# Mutating an antibody Fv against UPF0102 protein C7438_1353

The target is C7438_1353, a small UPF0102 family protein from Bacillota. Its site spans helices, strands and loops, mixing many arginines with acidic and hydrophobic side chains.

Target sequence: MRAFETGRLGEALARRYLEERGYRIVGQNIRFRFGEIDLVATRDDYLVFVEVKTRRREGNFGTGREAVTPRKSSRLVRLAQAYVLRYGCDGRRIRFDVIEVVLDVRRRKARVLHLPNAFEM

Starting Fv: VH: EVQLVQSGAEVKKPGESLKISCKGSGYIFTSNPIGWVRQMPGKGLEWMGIIDIKFDDTRYSPSFQGQVTISADKSITTAYLQWSSLKASDTAMYYCAREGWINYVDTYDLWGQGTLVTVSS VL: DIVMTQTPLSSPVTLGQPASISCRSSQSLVDSEGYTYLSWLQQRPGQPPRLLIYEASNRFSGVPDRFSGSGAGTDFTLKISRVEAEDVGVYYCMQLDEEPYTFGGGTKVEIK

Modelled complex:
């Protein structure tokens, strides 16, 4: 599977994961001149900006064991600020989440790891 | 509470059809595949197949391909194992198990109580 | 298919003494990313299997610390440091590296 198709599949799976857990997706692939927000979701009093990291687990190539860890992302923070300026936040609190999607090609499976509140502004 | 609850014991004659059930509760049913495992009287465990419920992707052990049908109904969080025509050699205990994902590794972390199927003239 | 070979077939043990169960796979269960797809299951008399150990050496939640797993590649060991009456049952290794998933033949632990 090509990297572009892998990324789009990963985002679709991340969206489904959130919807199954009561999130409402209010934006997907929201573009600004300086970047793109993968997913924007709401649940309760939160407006959530989601970065989706997709990787393939293959027998031929591996990156070794890699855990999803919180990392500050100034780019996503700036994109969220631009989003709020354009669309508002409806009084909601801002949250940044990371979702890792692991596509296990050999075992024909997809697994999702959700890290809520992965970093702060 | 997280559990798999299977349908009750069955006594059947050769040639009859049968569909047994495995109801998942206490977790998001579509997040995990469900596998089926046979244990013949006094024998060990045999993997029959698996359904990845999210994608409706069903895979079988070669030993059971064409012998049974694995399916699921998401709306009632239930997986099924069925035979169109039972044989005496199908007499066994049948378990369903959830394929969990723990620290990036698949494992069967949750098991149903079992369904005893007895097939005799 | 990956063949899983368990020894011994039966392990009669004096109460309070250790038990050791061996499992060997016909090929490595370690993937290219370093994950090991070996689990140990316990089946008490009249009960379904339950998970004891995942990824060769990690105790599952609620499993007593007298159970330990070790090994890598193709050779794996489950140890019970002090066998208790409730440990009577059949123990299976299971590989989840490659479909069809396969089990060892089982090891019956019983009190002498």
């Amino acid at each position: 599977m090509r990297a572009f198709e892998t990324g789009r599949l990963g985002e679709a799976l991340a969206r489904r994961y959130l919807e199954e857990r009561g999130y409402r997706i209010v934006g997907q692939n929201i573009r600004f001149r300086f970047g793109e927000i993968d997913l924007v979701a709401t649940r309760d009093d939160y407006l959530v900006f989601v970065e989706v990291k997709t990787r393939r687990r293959e027998g031929n190539f591996g990156t070794g064991r890699e855990a999803v860890t919180p990392r500050k992302s100034s780019r996503l923070v700036r994109l969220a600020q631009a989003y709020v300026l354009r669309y508002g936040c409806d009084g909601r609190r801002i949250r940044f989440d990371v979702i890792e999607v692991v596509l296990d090609v050999r075992r024909r499976k997809a697994r999702v790891l959700h890290l809520p509140n992965a970093f702060e502004m | 509470e997280v559990q798999l609850v299977q349908s009750g014991a069955e006594v059947k004659k050769p040639g009859e059809s049968l569909k047994i059930s495995c109801k998942g509760s206490g977790y998001i049913f579509t997040s995990n595949p469900i596998g089926w495992v046979r244990q013949m009287p006094g024998k060990g465990l045999e993997w029959m197949g698996i359904i990845d419920i999210k994608f409706d992707d069903t895979r079988y052990s070669p030993s059971f391909q064409g012998q049974v049908t694995i399916s699921a109904d998401k709306s009632i969080t239930t997986a099924y194992l069925q035979w169109s025509s039972l044989k005496a050699s199908d007499t066994a205990m049948y378990y369903c198990a959830r394929e969990g994902w723990i620290n990036y590794v698949d494992t069967y972390d949750l098991w149903g109580q079992g369904t005893l199927v007895t097939v005799s003239s | 298919d990956i063949v899983m070979t368990q020894t011994p077939l039966s392990s009669p043990v004096t109460l309070g003494q250790p038990a050791s169960i061996s499992c060997r796979s016909s090929q490595s269960l370690v993937d290219s990313e370093g994950y090991t797809y070996l689990s140990w299951l316990q089946q008490r008399p009249g009960q379904p299997p339950r998970l004891l150990i995942y990824e060769a050496s990690n105790r599952f939640s609620g499993v007593p610390d007298r159970f330990s797993g070790s090994g890598a590649g193709t050779d794996f060991t489950l140890k019970i440091s002090r066998v208790e009456a409730e440990d009577v049952g059949v123990y299976y290794c299971m590989q989840l590296d490659e479909e069809p998933y396969t089990f060892g033949g089982g090891t019956k632990v019983e009190i002498k």

H: and L: mark the antibody's heavy and light chains, each numbered sequentially, and residues without a prefix belong to the target. Every structure and binding effect described here is predicted by computation, not measured. Each candidate is built on and compared with the reference, meaning the best design so far.

## 1. L:Y37→V

L:Y37→V is predicted to be severely damaging. This CDR-L1 tyrosine hydrogen-bonds to R57 and R107 and lies against R107, whereas the valine candidate has no reliable binding pose. Valine lacks both the hydroxyl and the ring's reach, which probably leaves these arginines poorly supported.

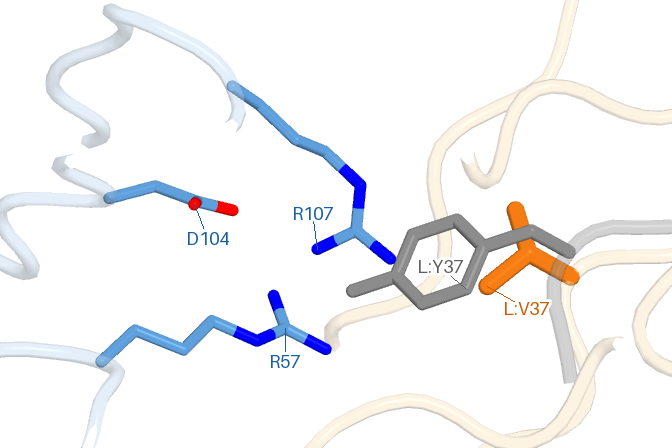
L:Y37→V, with the old side chain in gray, the new one in orange and target residues R57, D104 and R107 in blue. Each close-up shows one of several predicted models, with close polar atoms joined by dashes; only those that persist from model to model count as bonds in the text.

## 2. H:R59→K + L:S32→R

The prediction for H:R59→K + L:S32→R is strongly damaging. In the reference, H:R59 sits near the similarly charged R108 and K109, and L:S32 touches G59. The candidate cannot be placed with confidence. An extra arginine may suit this basic site poorly, but neither mutation is tested alone.

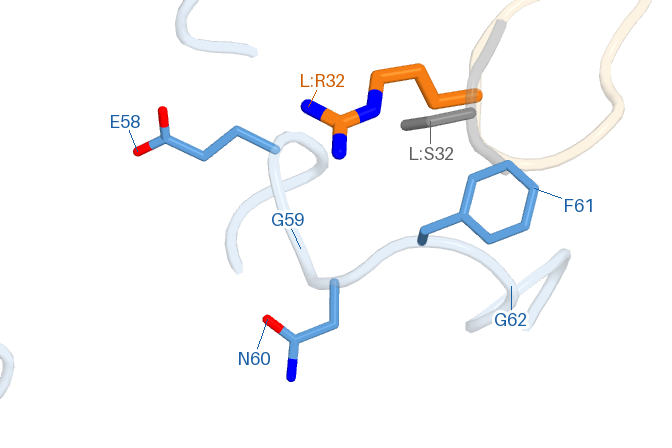
L:S32→R beside the target stretch from E58 to G62.

## 3. H:S31→F + L:E98→Q

Together, H:S31→F + L:E98→Q are predicted to be very damaging. Phenylalanine cannot reproduce the serine's hydrogen bond to R21, and glutamine lacks the charge for the glutamate's salt bridge to R106. No dependable pose emerges, and either mutation could be responsible.

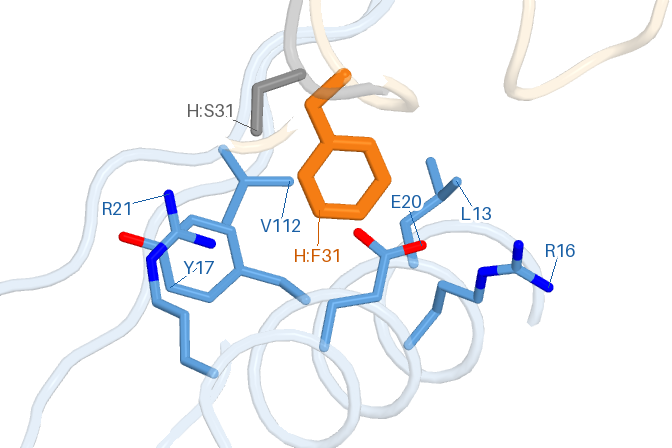
H:S31→F with target residues R16, Y17, E20 and R21.

## 4. H:D57→Y + L:E33→D

H:D57→Y + L:E33→D is predicted to be highly damaging. H:D57 has no consistent contact here, while L:E33 forms salt bridges with R55 and R57 and a backbone hydrogen bond with R65. The new complex is too uncertain to show whether the bulky tyrosine or the shortened acid is the problem.

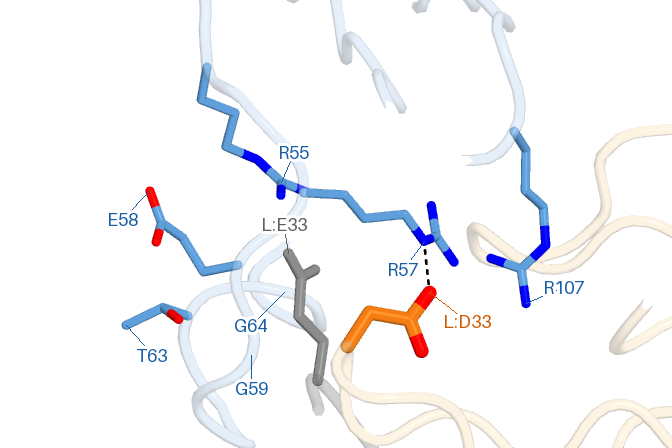
L:E33→D among target residues R55, R57, E58 and G64.

## 5. H:R59→D

On its own, H:R59→D is predicted to be severely damaging. Replacing a positive charge near R108 and K109 with a negative one looks attractive, yet the candidate has no trustworthy pose. The contacts do not explain this, a reminder that nearby charges are an incomplete guide.

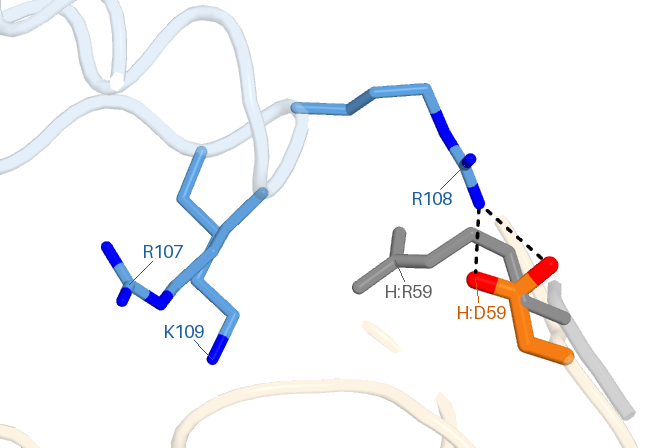
H:R59→D near target residues R107, R108 and K109.

## 6. H:I28→F + H:K54→F

H:I28→F + H:K54→F is predicted to be advantageous, and this candidate becomes the reference. In CDR-H2, H:F54 keeps the backbone hydrogen bond and packing with R16 while also reaching L13 and E20. In CDR-H1, H:F28 rests on R21 alone, where isoleucine also touches E20. Elsewhere, the L:E98 salt bridge to R106 disappears. Broader coverage of the helix may explain the gain, though the credit belongs to the pair.

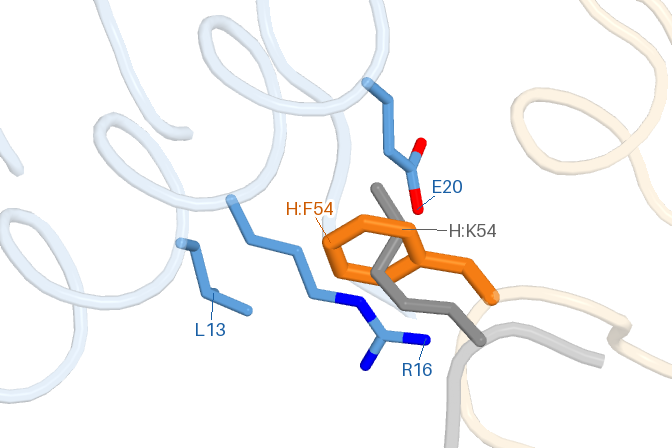
H:K54→F with target residues L13, R16 and E20.

## 7. H:D106→K + L:S32→W

A strongly damaging effect is predicted for H:D106→K + L:S32→W. In the reference, H:D106 of CDR-H3 pairs with R107, K109 and R111, and the L:S32 backbone hydrogen-bonds to G62 and T63. The candidate finds no convincing pose. Lysine plausibly repels that basic cluster, and tryptophan may also crowd the target loop.

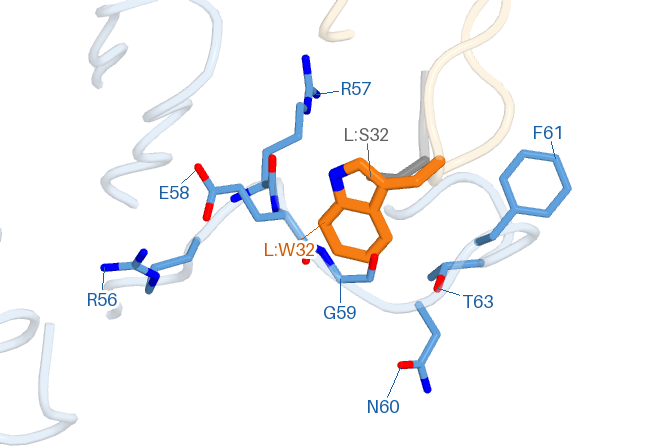
L:S32→W overlaid on the reference pose, with target residues R56 to F61 and T63.

## 8. L:S32→T + L:Y35→W

L:S32→T + L:Y35→W is predicted to be very damaging. L:S32 meets the target backbone to backbone, while L:Y35 lies against R57 and R65 and hydrogen-bonds to the E66 backbone. Both mutations add bulk, and the pose becomes unreliable, so this part of CDR-L1 may have little spare room.

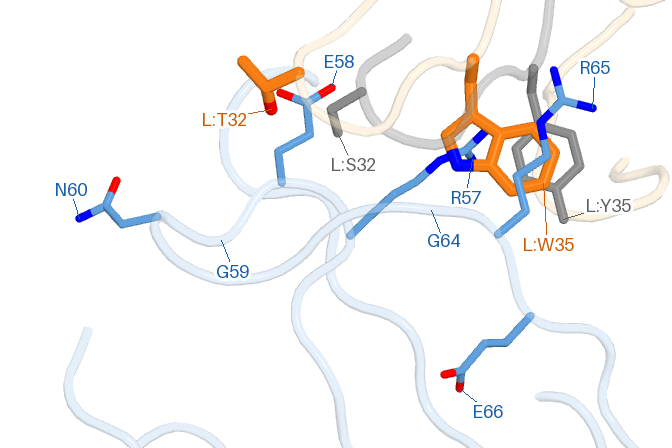
L:S32→T + L:Y35→W with target residues R57, G59, R65 and E66.

## 9. H:R59→W

The single mutation H:R59→W is predicted to be damaging. Tryptophan still leans on R108 and removes the like-charge pairing. However, H:D57 loses its salt bridge to R108 and H:F54 loses contact with E20, while L:E33 picks up G64. Those indirect losses may outweigh any relief from repulsion.

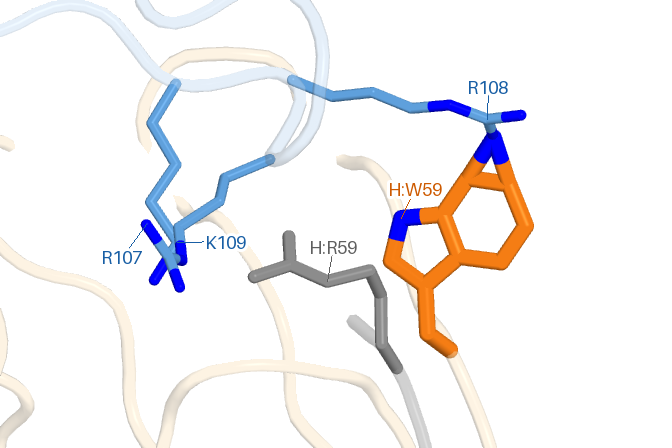
H:R59→W beside target residues R107, R108 and K109.

## 10. H:F28→Y + H:E99→Y

H:F28→Y + H:E99→Y comes out as severely damaging in the prediction. The first mutation only adds a hydroxyl to the ring on R21, but the second removes a CDR-H3 acid that bridges K109 and R111. The lost charge seems the likelier cause, although there is no reliable pose to inspect.

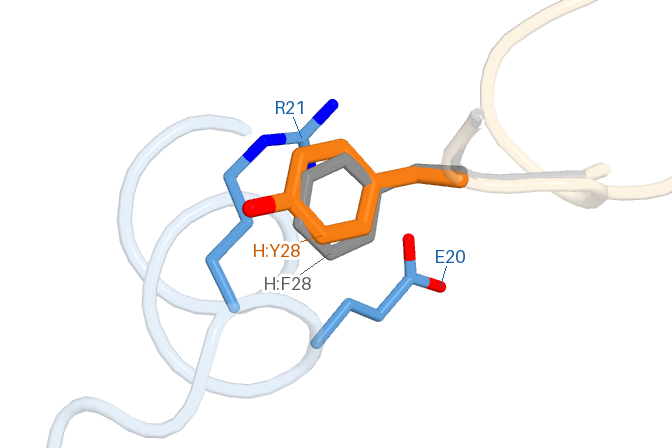
H:F28→Y overlaid on the reference pose, next to target residues E20 and R21.

## 11. H:F28→K + L:L96→E

The pair H:F28→K + L:L96→E is predicted to be damaging. H:K28 maintains contact with R21 and adds a hydrogen bond to the E20 backbone, and L:E98 regains R106. In CDR-L3, however, the backbone hydrogen bond from L:L96 to R107 gives way to a glancing contact. That loss, or a positive charge beside R21, could account for the decline.

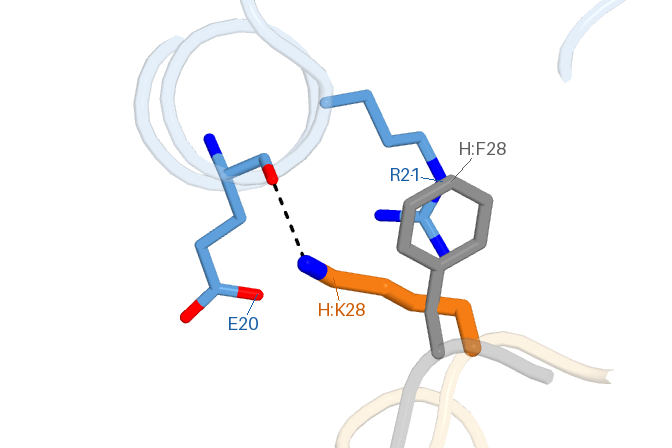
H:F28→K with target residues E20 and R21.

## 12. H:F55→L + H:T107→V

H:F55→L + H:T107→V is predicted to be advantageous, and both mutations join the reference. Where H:F55 touches L13 and A110, leucine touches K109 and A110. Neither H:T107 nor H:V107 makes a lasting target contact. Meanwhile H:F54 gains Y17 and V112, and H:W101 gains L113. The pair may work indirectly, letting these aromatic rings settle more fully against the target.

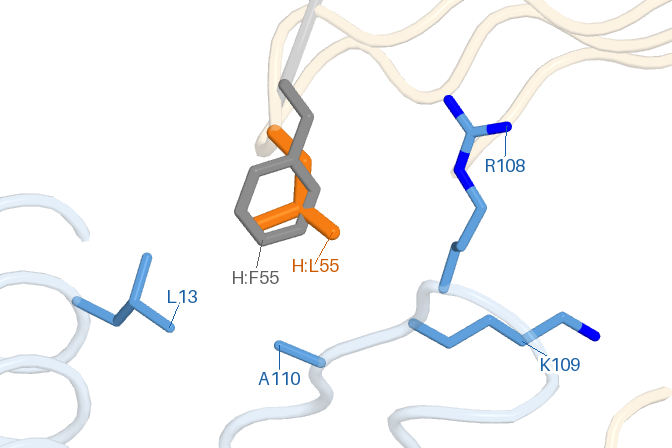
H:F55→L among target residues L13, R108, K109 and A110.

## 13. H:F54→K + H:V107→T

The reversions H:F54→K + H:V107→T are predicted to be tolerated, with essentially no change, so the reference stands. Lysine gives up packing with R16, Y17, E20 and V112, but keeps L13 and the backbone bond to R16 and adds a hydrogen bond to the A110 backbone. H:R59 and H:E99 also gain hydrogen bonds, while H:W101 and H:Y104 lose L113. Polar contacts seem to offset the lost packing, so H:F54 and H:V107 do not look indispensable.

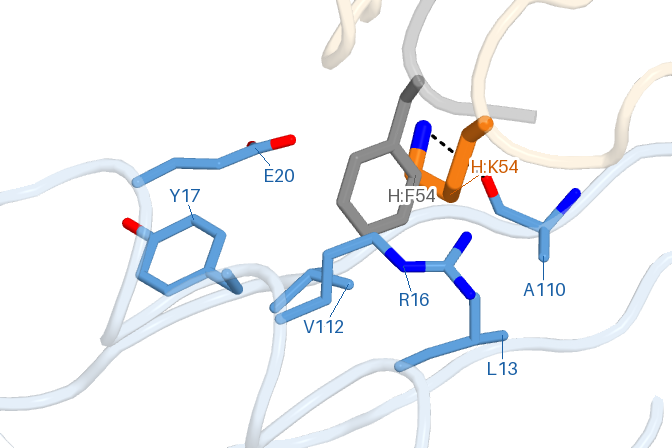
H:F54→K with target residues L13, R16, Y17, E20, A110 and V112.

## 14. H:F54→L + H:Y104→D

H:F54→L + H:Y104→D is predicted to be highly damaging. H:Y104 of CDR-H3 nestles among E66, A67, E100, V102 and L113, hydrogen-bonding to E100 and the backbones of E66 and V68. Aspartate retains only the backbone bond to R57, though it adds a salt bridge to R111. H:L54 holds L13 and R16 but loses Y17, E20 and V112, and light-chain salt bridges to R55 and R107 also go. The new charge pairing apparently cannot replace so much close fit.

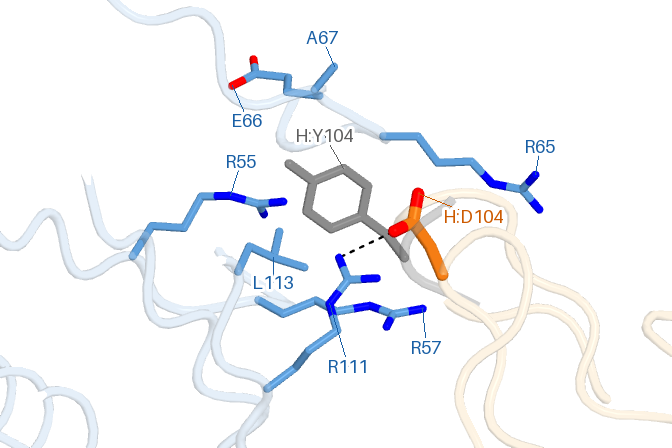
H:Y104→D with target residues R57, E66, A67, R111 and L113.

## 15. H:F54→R + H:Y104→G

For H:F54→R + H:Y104→G, the predicted effect is severely damaging. Glycine preserves the backbone bond to R57 but none of the tyrosine's side-chain contacts. H:R54 keeps L13 and its backbone bond to R16, trading other packing for a salt bridge to E20 and a like charge near R21. Since lysine is tolerated there in candidate 13, the missing tyrosine is the stronger suspect.

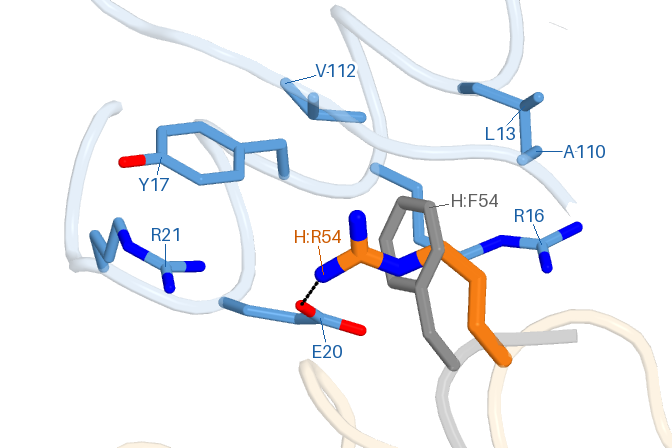
H:F54→R near target residues L13, R16, E20 and R21.

## 16. H:F54→L + H:W101→E

H:F54→L + H:W101→E is predicted to be strongly damaging. H:W101 covers V102, R111 and L113, whereas glutamate forms a salt bridge with R111 and abandons the hydrophobic residues. Packing by H:L54 shrinks to L13, and H:Y104 loses packing with E66, A67 and E100, although CDR-H1 gains contacts with E20. Tryptophan may help seat the tyrosine, but its effect is not isolated.

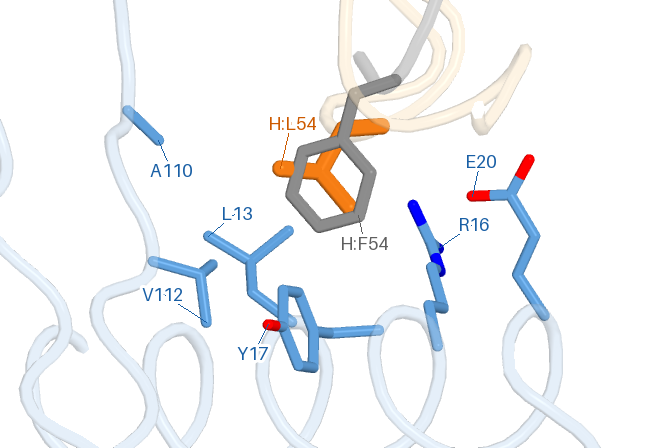
H:F54→L with target residues L13, R16, Y17, E20 and V112.

## 17. L:E33→T

L:E33→T is predicted to be advantageous and is carried forward. Threonine gives up the salt bridges to R55 and R57 but stays against R57 and adds E58 and G64. Nearby, L:D31 gains a salt bridge to R107, while H:Y104 loses packing with E66. A compact, neutral side chain may fit better beside the acidic E58, an advantage the aspartate of candidate 4 would lack.

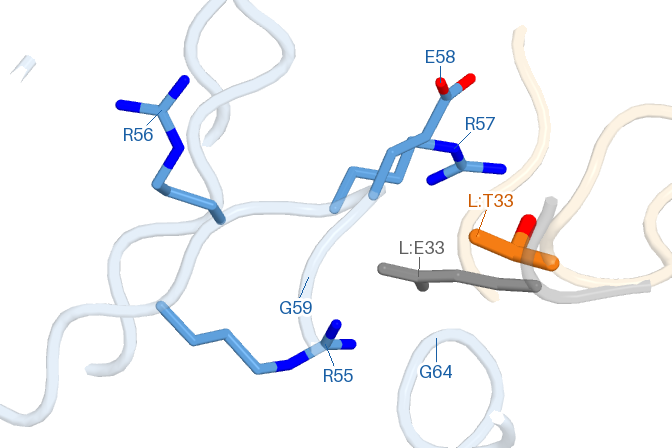
L:E33→T among target residues R55, R57, E58 and G64.

## What this target wants from a binder

Candidate 17 is the best overall and is predicted to be far better than the start. It carries H:I28→F + H:K54→F + H:F55→L + H:T107→V + L:E33→T.

Final Fv: VH: EVQLVQSGAEVKKPGESLKISCKGSGYFFTSNPIGWVRQMPGKGLEWMGIIDIFLDDTRYSPSFQGQVTISADKSITTAYLQWSSLKASDTAMYYCAREGWINYVDVYDLWGQGTLVTVSS VL: DIVMTQTPLSSPVTLGQPASISCRSSQSLVDSTGYTYLSWLQQRPGQPPRLLIYEASNRFSGVPDRFSGSGAGTDFTLKISRVEAEDVGVYYCMQLDEEPYTFGGGTKVEIK

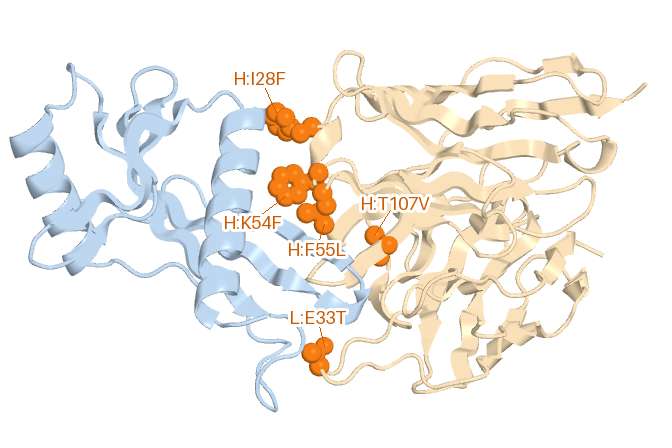
The whole final complex, with the target in pale blue, the binder in pale orange and side chains that differ from the start as orange spheres.

The predictions favor an aromatic CDR-H3, with H:W101 and H:Y104 covering V102 and L113 and the tyrosine bonding to E100. Acids surround it: H:E99 and H:D106 meet K109 and R111, while L:D31 and L:D97 meet R107. In CDR-L1, they favor tyrosine at L:37 against R57 and R107 and a small, neutral threonine at L:33, both supported by single mutations.

Toward the helix, the favored combination is phenylalanine at H:28 and H:54 with leucine at H:55. These mutations arrive in pairs, so their individual worth is less certain, and lysine remains plausible at H:54.

The predictions argue against trading interface aromatics for small or acidic residues, removing the CDR-H3 acids, or adding bulk around L:S32 and L:Y35. They also favor keeping H:R59 despite its positive neighbors. Even on this basic surface, an added salt bridge appears to be a poor exchange for well-fitted packing.